# Fitting a helical minibinder to a LuxR family regulator

A lone isoleucine stood among arginines and other polar side chains on one face of the target, a LuxR family transcriptional regulator from Hyphomicrobiales.

Target sequence: MLEGAFSQIELDRLDSARTLSDVSDFVNLARDRMGLAHCIYHCPTLRGFSAANPLLLLTYNEDWVEHYKRSQYVRIDPVVHAAARSMLPIDWSKLDRTPSKVRRLFNESIDAGVGRQGLTVPIRGPVHGMWALMSITTNDTEREWSLRRDQFKKEALLLAYCVHEAVVRIQNEAPVIDFNLITRRECEALSWIAEGKTIEDVGVILGISDETVKAHLDSARSKLSALNRPHAVAKAFRMGLIY

Starting minibinder, 94 residues: HPAPEAVLEAIEQRLDPFIHEQREAKRRREARGEEPSPEEKRRVIRRLDEFQAESSRLRDELRELARERGDDPAIRELEQQVKELRELAYPVLD

Modelled complex:
Amino acid sequence: MLEGAFSQIELDRLDSARTLSDVSDFVNLARDRMGLAHCIYHCPTLRGFSAANPLLLLTYNEDWVEHYKRSQYVRIDPVVHAAARSMLPIDWSKLDRTPSKVRRLFNESIDAGVGRQGLTVPIRGPVHGMWALMSITTNDTEREWSLRRDQFKKEALLLAYCVHEAVVRIQNEAPVIDFNLITRRECEALSWIAEGKTIEDVGVILGISDETVKAHLDSARSKLSALNRPHAVAKAFRMGLIY
Amino acid sequence: HPAPEAVLEAIEQRLDPFIHEQREAKRRREARGEEPSPEEKRRVIRRLDEFQAESSRLRDELRELARERGDDPAIRELEQQVKELRELAYPVLD
């Protein structure tokens, strides 16, 4: 499948990528080798990123991204809504464009040069709560797209997971450049809180005082730069510190 | 290549009757308590996409003319008319 678009040497290059810039270079290569208008990787759940400031590996300029954010298009984007409920590639040509705001979104994206046709692959995992999207676009007519989309679905699915695996590996291997390493006890306390245990319960489970549990949770919250304990738990999940 | 004014007028001559037909079709469906079928929606959207593509090409041509001739008020007026025309097409299925 991807065999027709990429050599084993090119796939080995992604396996040996050491920086997000290396992965970005591969995304540009994939666009060119698959004959696409663009490729887009989007992940808001990595360490150091958020929904407001996600990791984006784009082959088009950022002006469209800024317009998309200003217009609050995430609220009405049918690709985003479909991706929340699917594990399989989402063919943009099958989405409901009856709402005028949806038609405006697609027309503006075409005008911005994103592409006329597209697929989006929802990505889940490998850690709890992690998700990403990989999109490919073309300037195919409807007829051309109908002939090519089944091939692209298979290629995009493999591409999406290969790119995501490289991104996750690089982020896991990146040194944590801070003085706030989360300890084993701090992770244990966070994990039991995430299971719905009270501080008193965690103290019994871990064989330590309530005061010591509170100290571990407060230290973990501070090290994660979290505003409160639920926020610390969410960050710990996203970073793969707890399960 | 037709003058931009003639292209705009041709688009309007096709779009205005289409919008009127869709509004009338909507009124008839509402009188019978009906919704448009999925097939009807796809057909209408395809036609609206065709109009949007035509208007986009005209807009791009006008932008190119504006670069060639400088900031010409006549070209700006045509750009505004194209923008207004494109806005008419969005609510057809609302």

Every structure and every judgment of binding below came from prediction, and none was measured. Each candidate was made from the template, meaning the best design up to that point, and was compared with it. All replacements were in the binder.

## The binder's helices and tail

The first candidate carried K41P/E79L, in helices 2 and 3. The starting design had no reliable placement on the target, so no partners could be assigned to Lys41, Glu79 or any of its other residues. The change left predicted affinity about the same, and the template was kept. The candidate's placement was also uncertain.

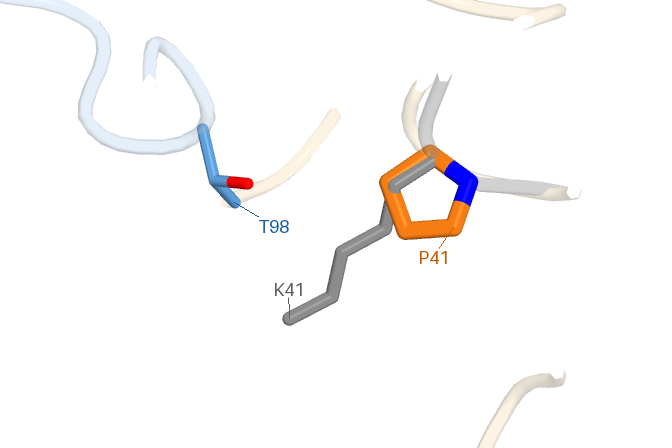
K41P is shown near target Thr98, with the old side chain gray, the new one orange and the target residue blue. Each close-up shows one of several predicted models, with close polar atoms joined by dashes; the text goes by what most predictions agree on, which may be fewer bonds.

Y90F removed the hydroxyl from Tyr90 in helix 3. Against the template, the computed outcome was negative for binding. The hydroxyl may have offered a useful hydrogen bond, although no dependable complex was available to show one.

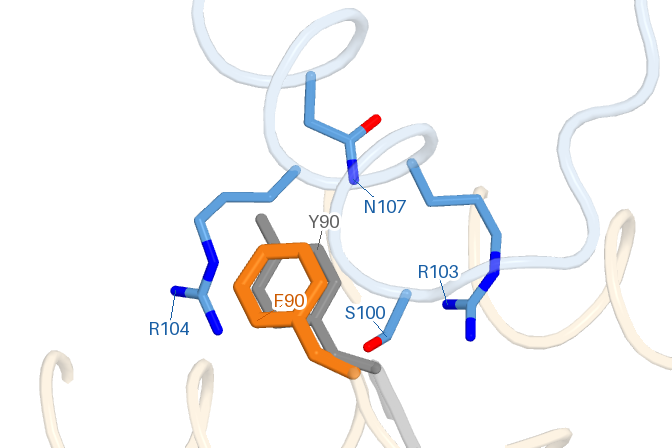
Y90F is shown with target Ser100, Arg103, Arg104 and Asn107.

K41A trimmed the long, positive Lys41 to a methyl side chain, and predicted affinity fell. Alanine generally suits a helix, but the binder remained unplaced and the loss had no visible cause.

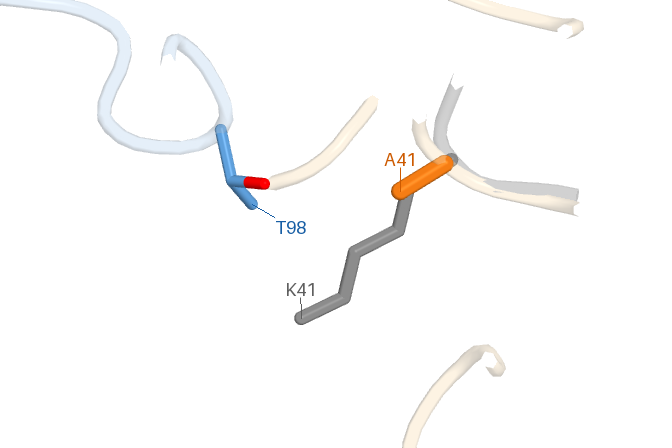
K41A is shown with target Thr98.

R86Y exchanged the charge of Arg86 in helix 3 for an aromatic ring. This change decreased modelled affinity. No trustworthy pose emerged, so a need for arginine here could only be conjectured.

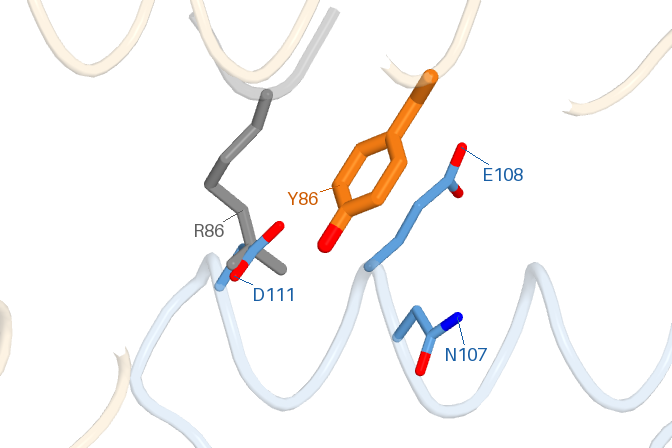
R86Y is shown with target Asn107, Glu108 and Asp111, the old binder laid onto the new pose.

K41A/E64R combined alanine at position 41 with a charge reversal at Glu64, farther along helix 2. The computed result was unfavorable for binding, and the placement stayed unresolved. Because K41A had already done poorly alone, the loss could not be pinned on Arg64.

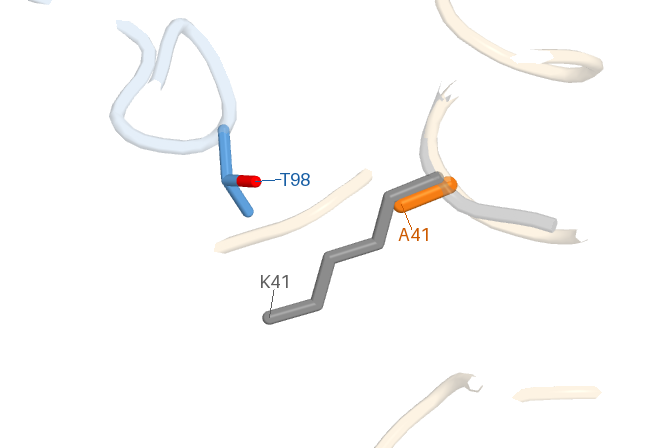
K41A, from K41A/E64R, is shown with target Thr98.

D16L/P91D took an acid out of helix 1 and put one in place of Pro91 in helix 3. With the binder so modified, its expected affinity dropped. There were no reliable contacts to explain why.

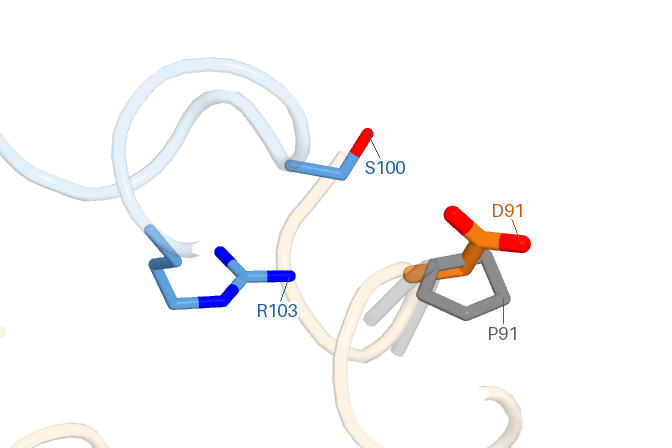
P91D is shown with target Ser100 and Arg103.

R59K/Y90D kept the positive charge of Arg59 in helix 2 while turning Tyr90 into a short acid. The pair lowered predicted affinity. Losing either the guanidinium group or the ring might have mattered, but the model gave no firm pose to judge from.

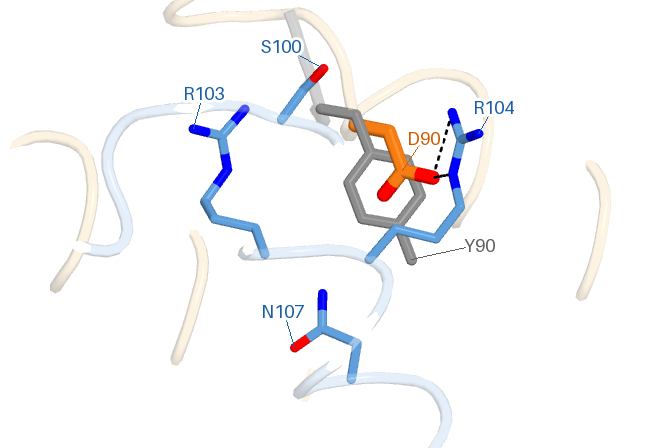
Y90D is shown with target Ser100, Arg103, Arg104 and Asn107.

K41N/D94S put neutral polar residues in place of Lys41 and the terminal Asp94. The computed comparison with the template was negative for binding. The binder's position remained doubtful, as did the cause.

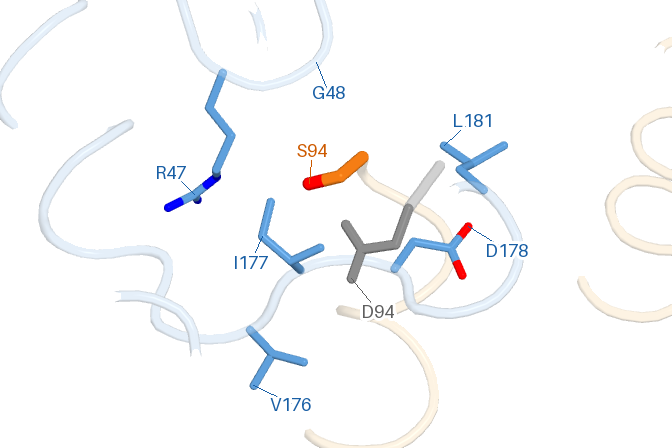
D94S is shown with target Arg47, Gly48, Val176, Ile177, Asp178 and Leu181, the old binder laid onto the new pose.

Through K41I/R59F, two basic residues of helix 2 became hydrophobic, and modelled affinity fell. Such side chains usually help only when buried, and no convincing complex formed to bury them.

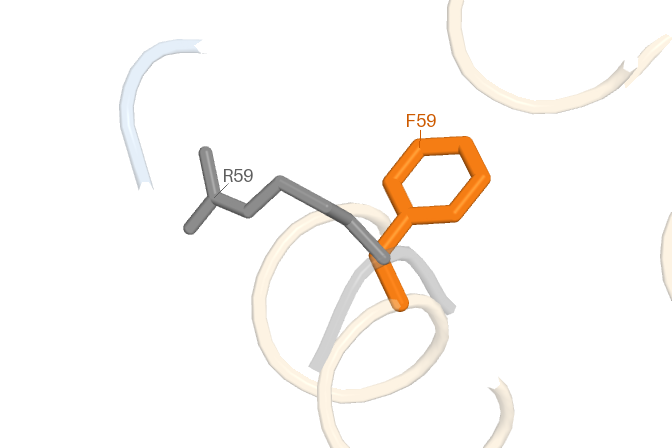
R59F is shown with the old binder laid onto the new pose and no target residue close enough to draw.

D49N converted Asp49 in helix 2 to its amide. This replacement reduced predicted affinity and left the pose unsettled. Since the two side chains are nearly the same shape, the negative charge was probably what mattered.

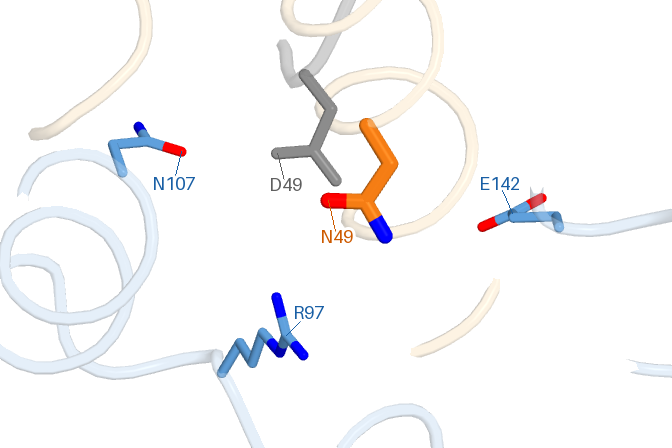
D49N is shown with target Arg97, Asn107 and Glu142.

I45V/A53Y shortened Ile45 and enlarged Ala53, two turns apart on helix 2 and both without assignable partners. Against the template, the computed outcome was strongly positive for binding, and this candidate became the template. The binder now took a definite position, with Val45 against target Arg97 and Tyr53 against target Arg116. An aromatic ring can lie along an arginine side chain as alanine cannot, which may have anchored the helix. Neither replacement was tried alone, so the credit belonged to the pair.

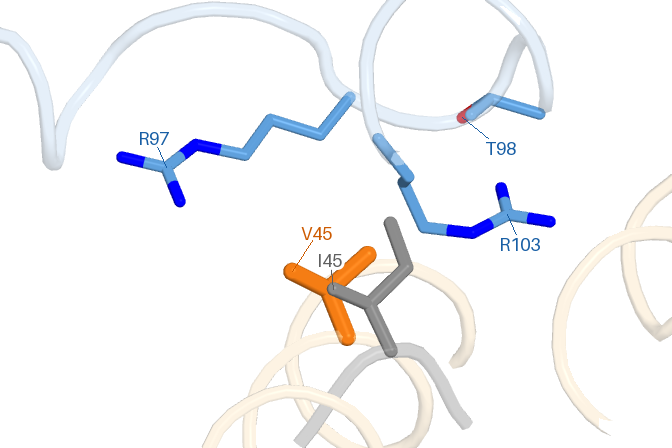
I45V is shown with target Arg97, Thr98 and Arg103.

## The face of helix 2 and the interface rim

R67A/A89S altered Arg67 in helix 2, which had no persistent contact with the target, and Ala89 in helix 3, which grazed target Arg103. Predicted affinity rose, and both replacements were carried forward. Ala67 found no partner and Ser89 still only brushed Arg103, but binder Tyr53 now also rested on target Ile110, the lone isoleucine. The local contacts did not explain the gain, which may have come from a small shift in the seating of the helices.

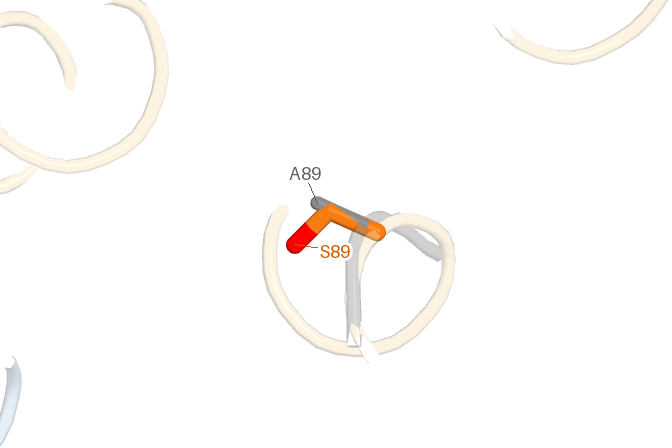
A89S is shown with no target residue close enough to draw.

Y53F/L93M changed Tyr53, which lay against target Ile110 and Arg116, and the tail residue Leu93, which lay against target Thr98. The change sharply decreased modelled affinity and was dropped.

Met93 kept its contact with Thr98, whereas Phe53 held Arg116 but lost Ile110. Target Asp111 lost its hydrogen bond from binder Ser56 and its packing with binder Arg59, and the backbone hydrogen bond between binder Tyr90 and target Arg103 disappeared. A new salt bridge from binder Lys41 to target Asp96 did not compensate, nor did new packing of binder Val45 on target Thr98 and of Tyr90 on target Asn107. The tyrosine hydroxyl may have helped align helix 2, although Met93 could have shared the blame.

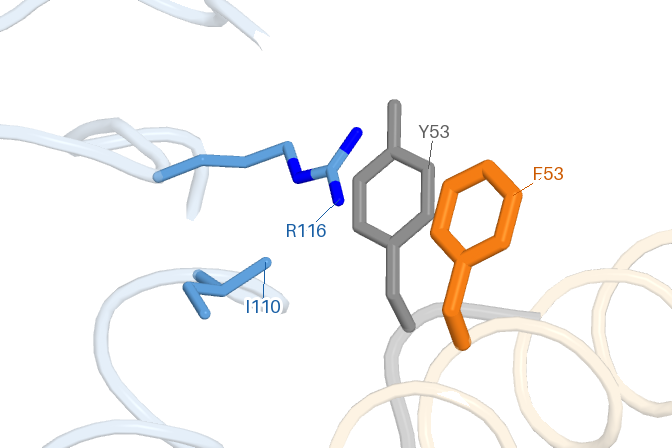
Y53F is shown with target Ile110 and Arg116.

K41E/S89P replaced two rim residues: Lys41 lightly touched target Thr98, and Ser89 lightly touched target Arg103. The computed result was strongly negative for binding, and the template stood.

Glu41 packed against Thr98, Pro89 made a backbone hydrogen bond to Arg103, and binder Tyr90 reached target Ser100. However, binder Tyr53 left target Ile110, and target Asp111 again lost the Ser56 hydrogen bond and the Arg59 packing. Either the proline or the charge reversal may have tipped the binder toward the rim at the expense of the center.

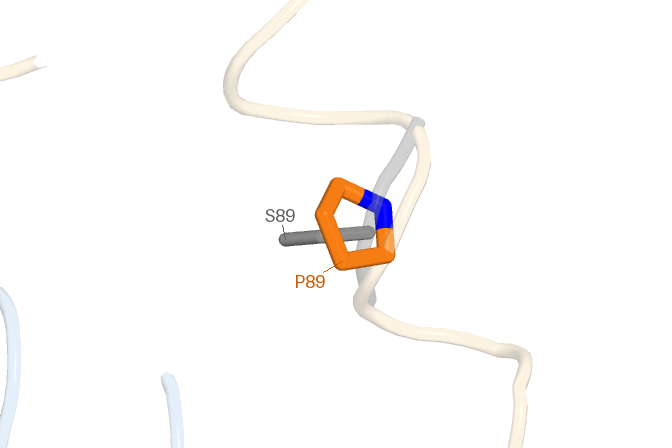
S89P is shown with no target residue near enough to include.

S55L put leucine in place of Ser55, a helix 2 residue with no lasting target contact. Expected affinity rose, and the replacement joined the template. Leu55 made no lasting contact either, so the interface offered no explanation. Leucine favors helices more than serine does, and it plausibly steadied the segment bearing Tyr53, Ser56 and Arg59.

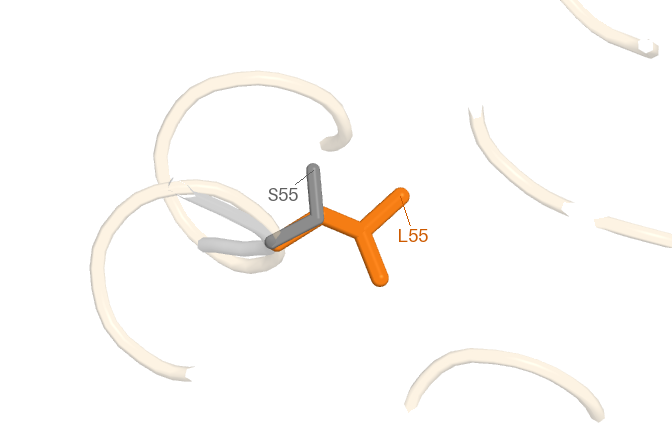
S55L is shown with no target residue close enough to draw.

## The salt bridges

D49L/R86K changed Asp49, which formed a salt bridge with target Arg97, and Arg86, which formed one with target Asp111. The pair decreased predicted affinity and was not kept.

Leu49 packed against target Arg97 and Arg103, while Lys86 kept the bridge to Asp111 and hydrogen bonded to target Asn107. Binder Leu48 also met Arg103, and Asn107 gained contacts with binder Ser56 and Tyr90 while losing Gln52. Yet the charge pairing with Arg97 was gone, as were the salt bridge and packing between binder Arg46 and target Glu142. The added contacts apparently could not make up for these losses. That reading agreed with D49N, although this candidate did not separate its two replacements.

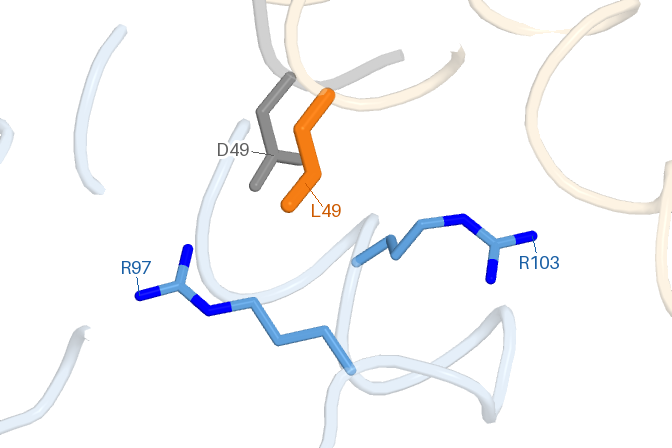
D49L is shown with target Arg97 and Arg103.

R59K/D94Y altered Arg59, which packed against target Asp111 and paired with its charge, and Asp94, which skimmed target Ser100. Relative to the template, computed binding was far poorer, and the candidate was set aside. The binder could no longer be placed with confidence. Every candidate that replaced Arg59 had fared worse, suggesting a need for arginine, but each had also carried a second replacement.

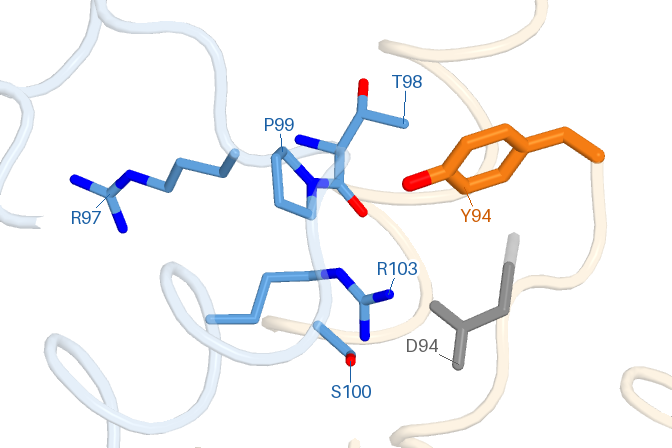
D94Y is shown with target Arg97, Thr98, Pro99, Ser100 and Arg103, the candidate laid onto the earlier design's pose.

R86K alone exchanged Arg86, the helix 3 partner of target Asp111, for lysine. Predicted affinity fell steeply, and the template was retained.

Lys86 preserved the salt bridge, and binder Lys41 and Tyr90 gained packing on target Thr98 and Asn107, respectively, but binder Tyr53 slipped off target Ile110. Charge alone thus seemed insufficient. The flat guanidinium group of arginine can hold a carboxylate in a geometry that lysine cannot copy, and this may have set the binder's angle. The loss was larger than with D49L/R86K, so Leu49 may have cushioned the lysine, and the earlier loss could not simply be blamed on removing Asp49.

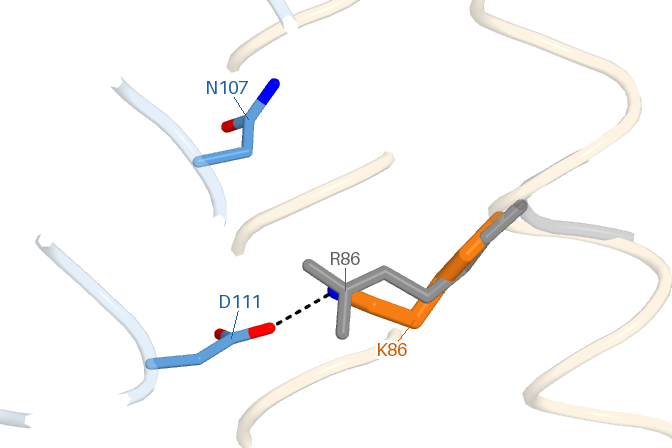
R86K is shown with target Asn107 and Asp111.

## The whole interface

The best design carried I45V/A53Y/S55L/R67A/A89S. It was predicted to bind far better than the starting design, through a confidently modelled interface.

Final sequence: HPAPEAVLEAIEQRLDPFIHEQREAKRRREARGEEPSPEEKRRVVRRLDEFQYELSRLRDELRELAAERGDDPAIRELEQQVKELRELSYPVLD

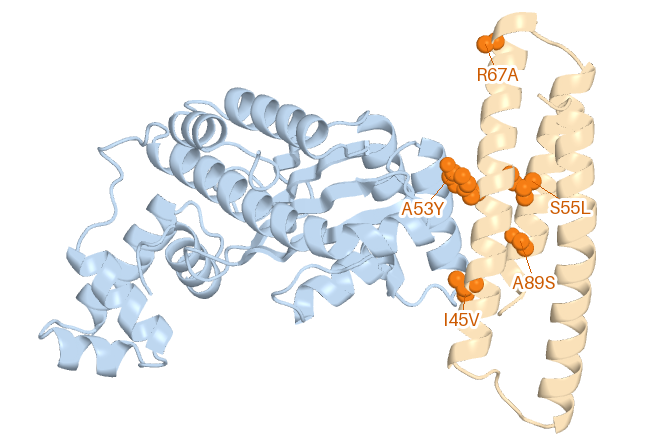
The final complex is shown with the target pale blue, the binder pale orange and the side chains that differ from the start as orange spheres.

The predictions favored a binder that presented helices 2 and 3 to the target's adjacent Ile110 and Asp111. At the center, they favored tyrosine at binder position 53, spanning target Ile110 and Arg116. Around Asp111 they favored a small hydrogen bond donor, Ser56, together with arginines at positions 59 and 86. The evidence for arginine was most direct at 86.

Farther out, the favored design matched charge with charge: binder Asp49 with target Arg97, binder Arg46 with target Glu142, and binder Glu87 with target Arg104. Binder Tyr90 supplied both packing and hydrogen bonding, lying on target Arg103 and Arg104 and bonding to Asn107. Binder Val45, Gln52 and Leu93 rested on target Arg97, Asn107 and Thr98, respectively. Positions 46, 52, 56 and 87 were never varied, so their roles were read from the model alone. Away from the contacts, the helix former leucine was preferred to serine at position 55.

The predictions argued against treating lysine as equivalent to arginine, or phenylalanine as equivalent to tyrosine, at this interface. They also disfavored replacements that gained contacts at the rim while drawing binder Tyr53 away from target Ile110.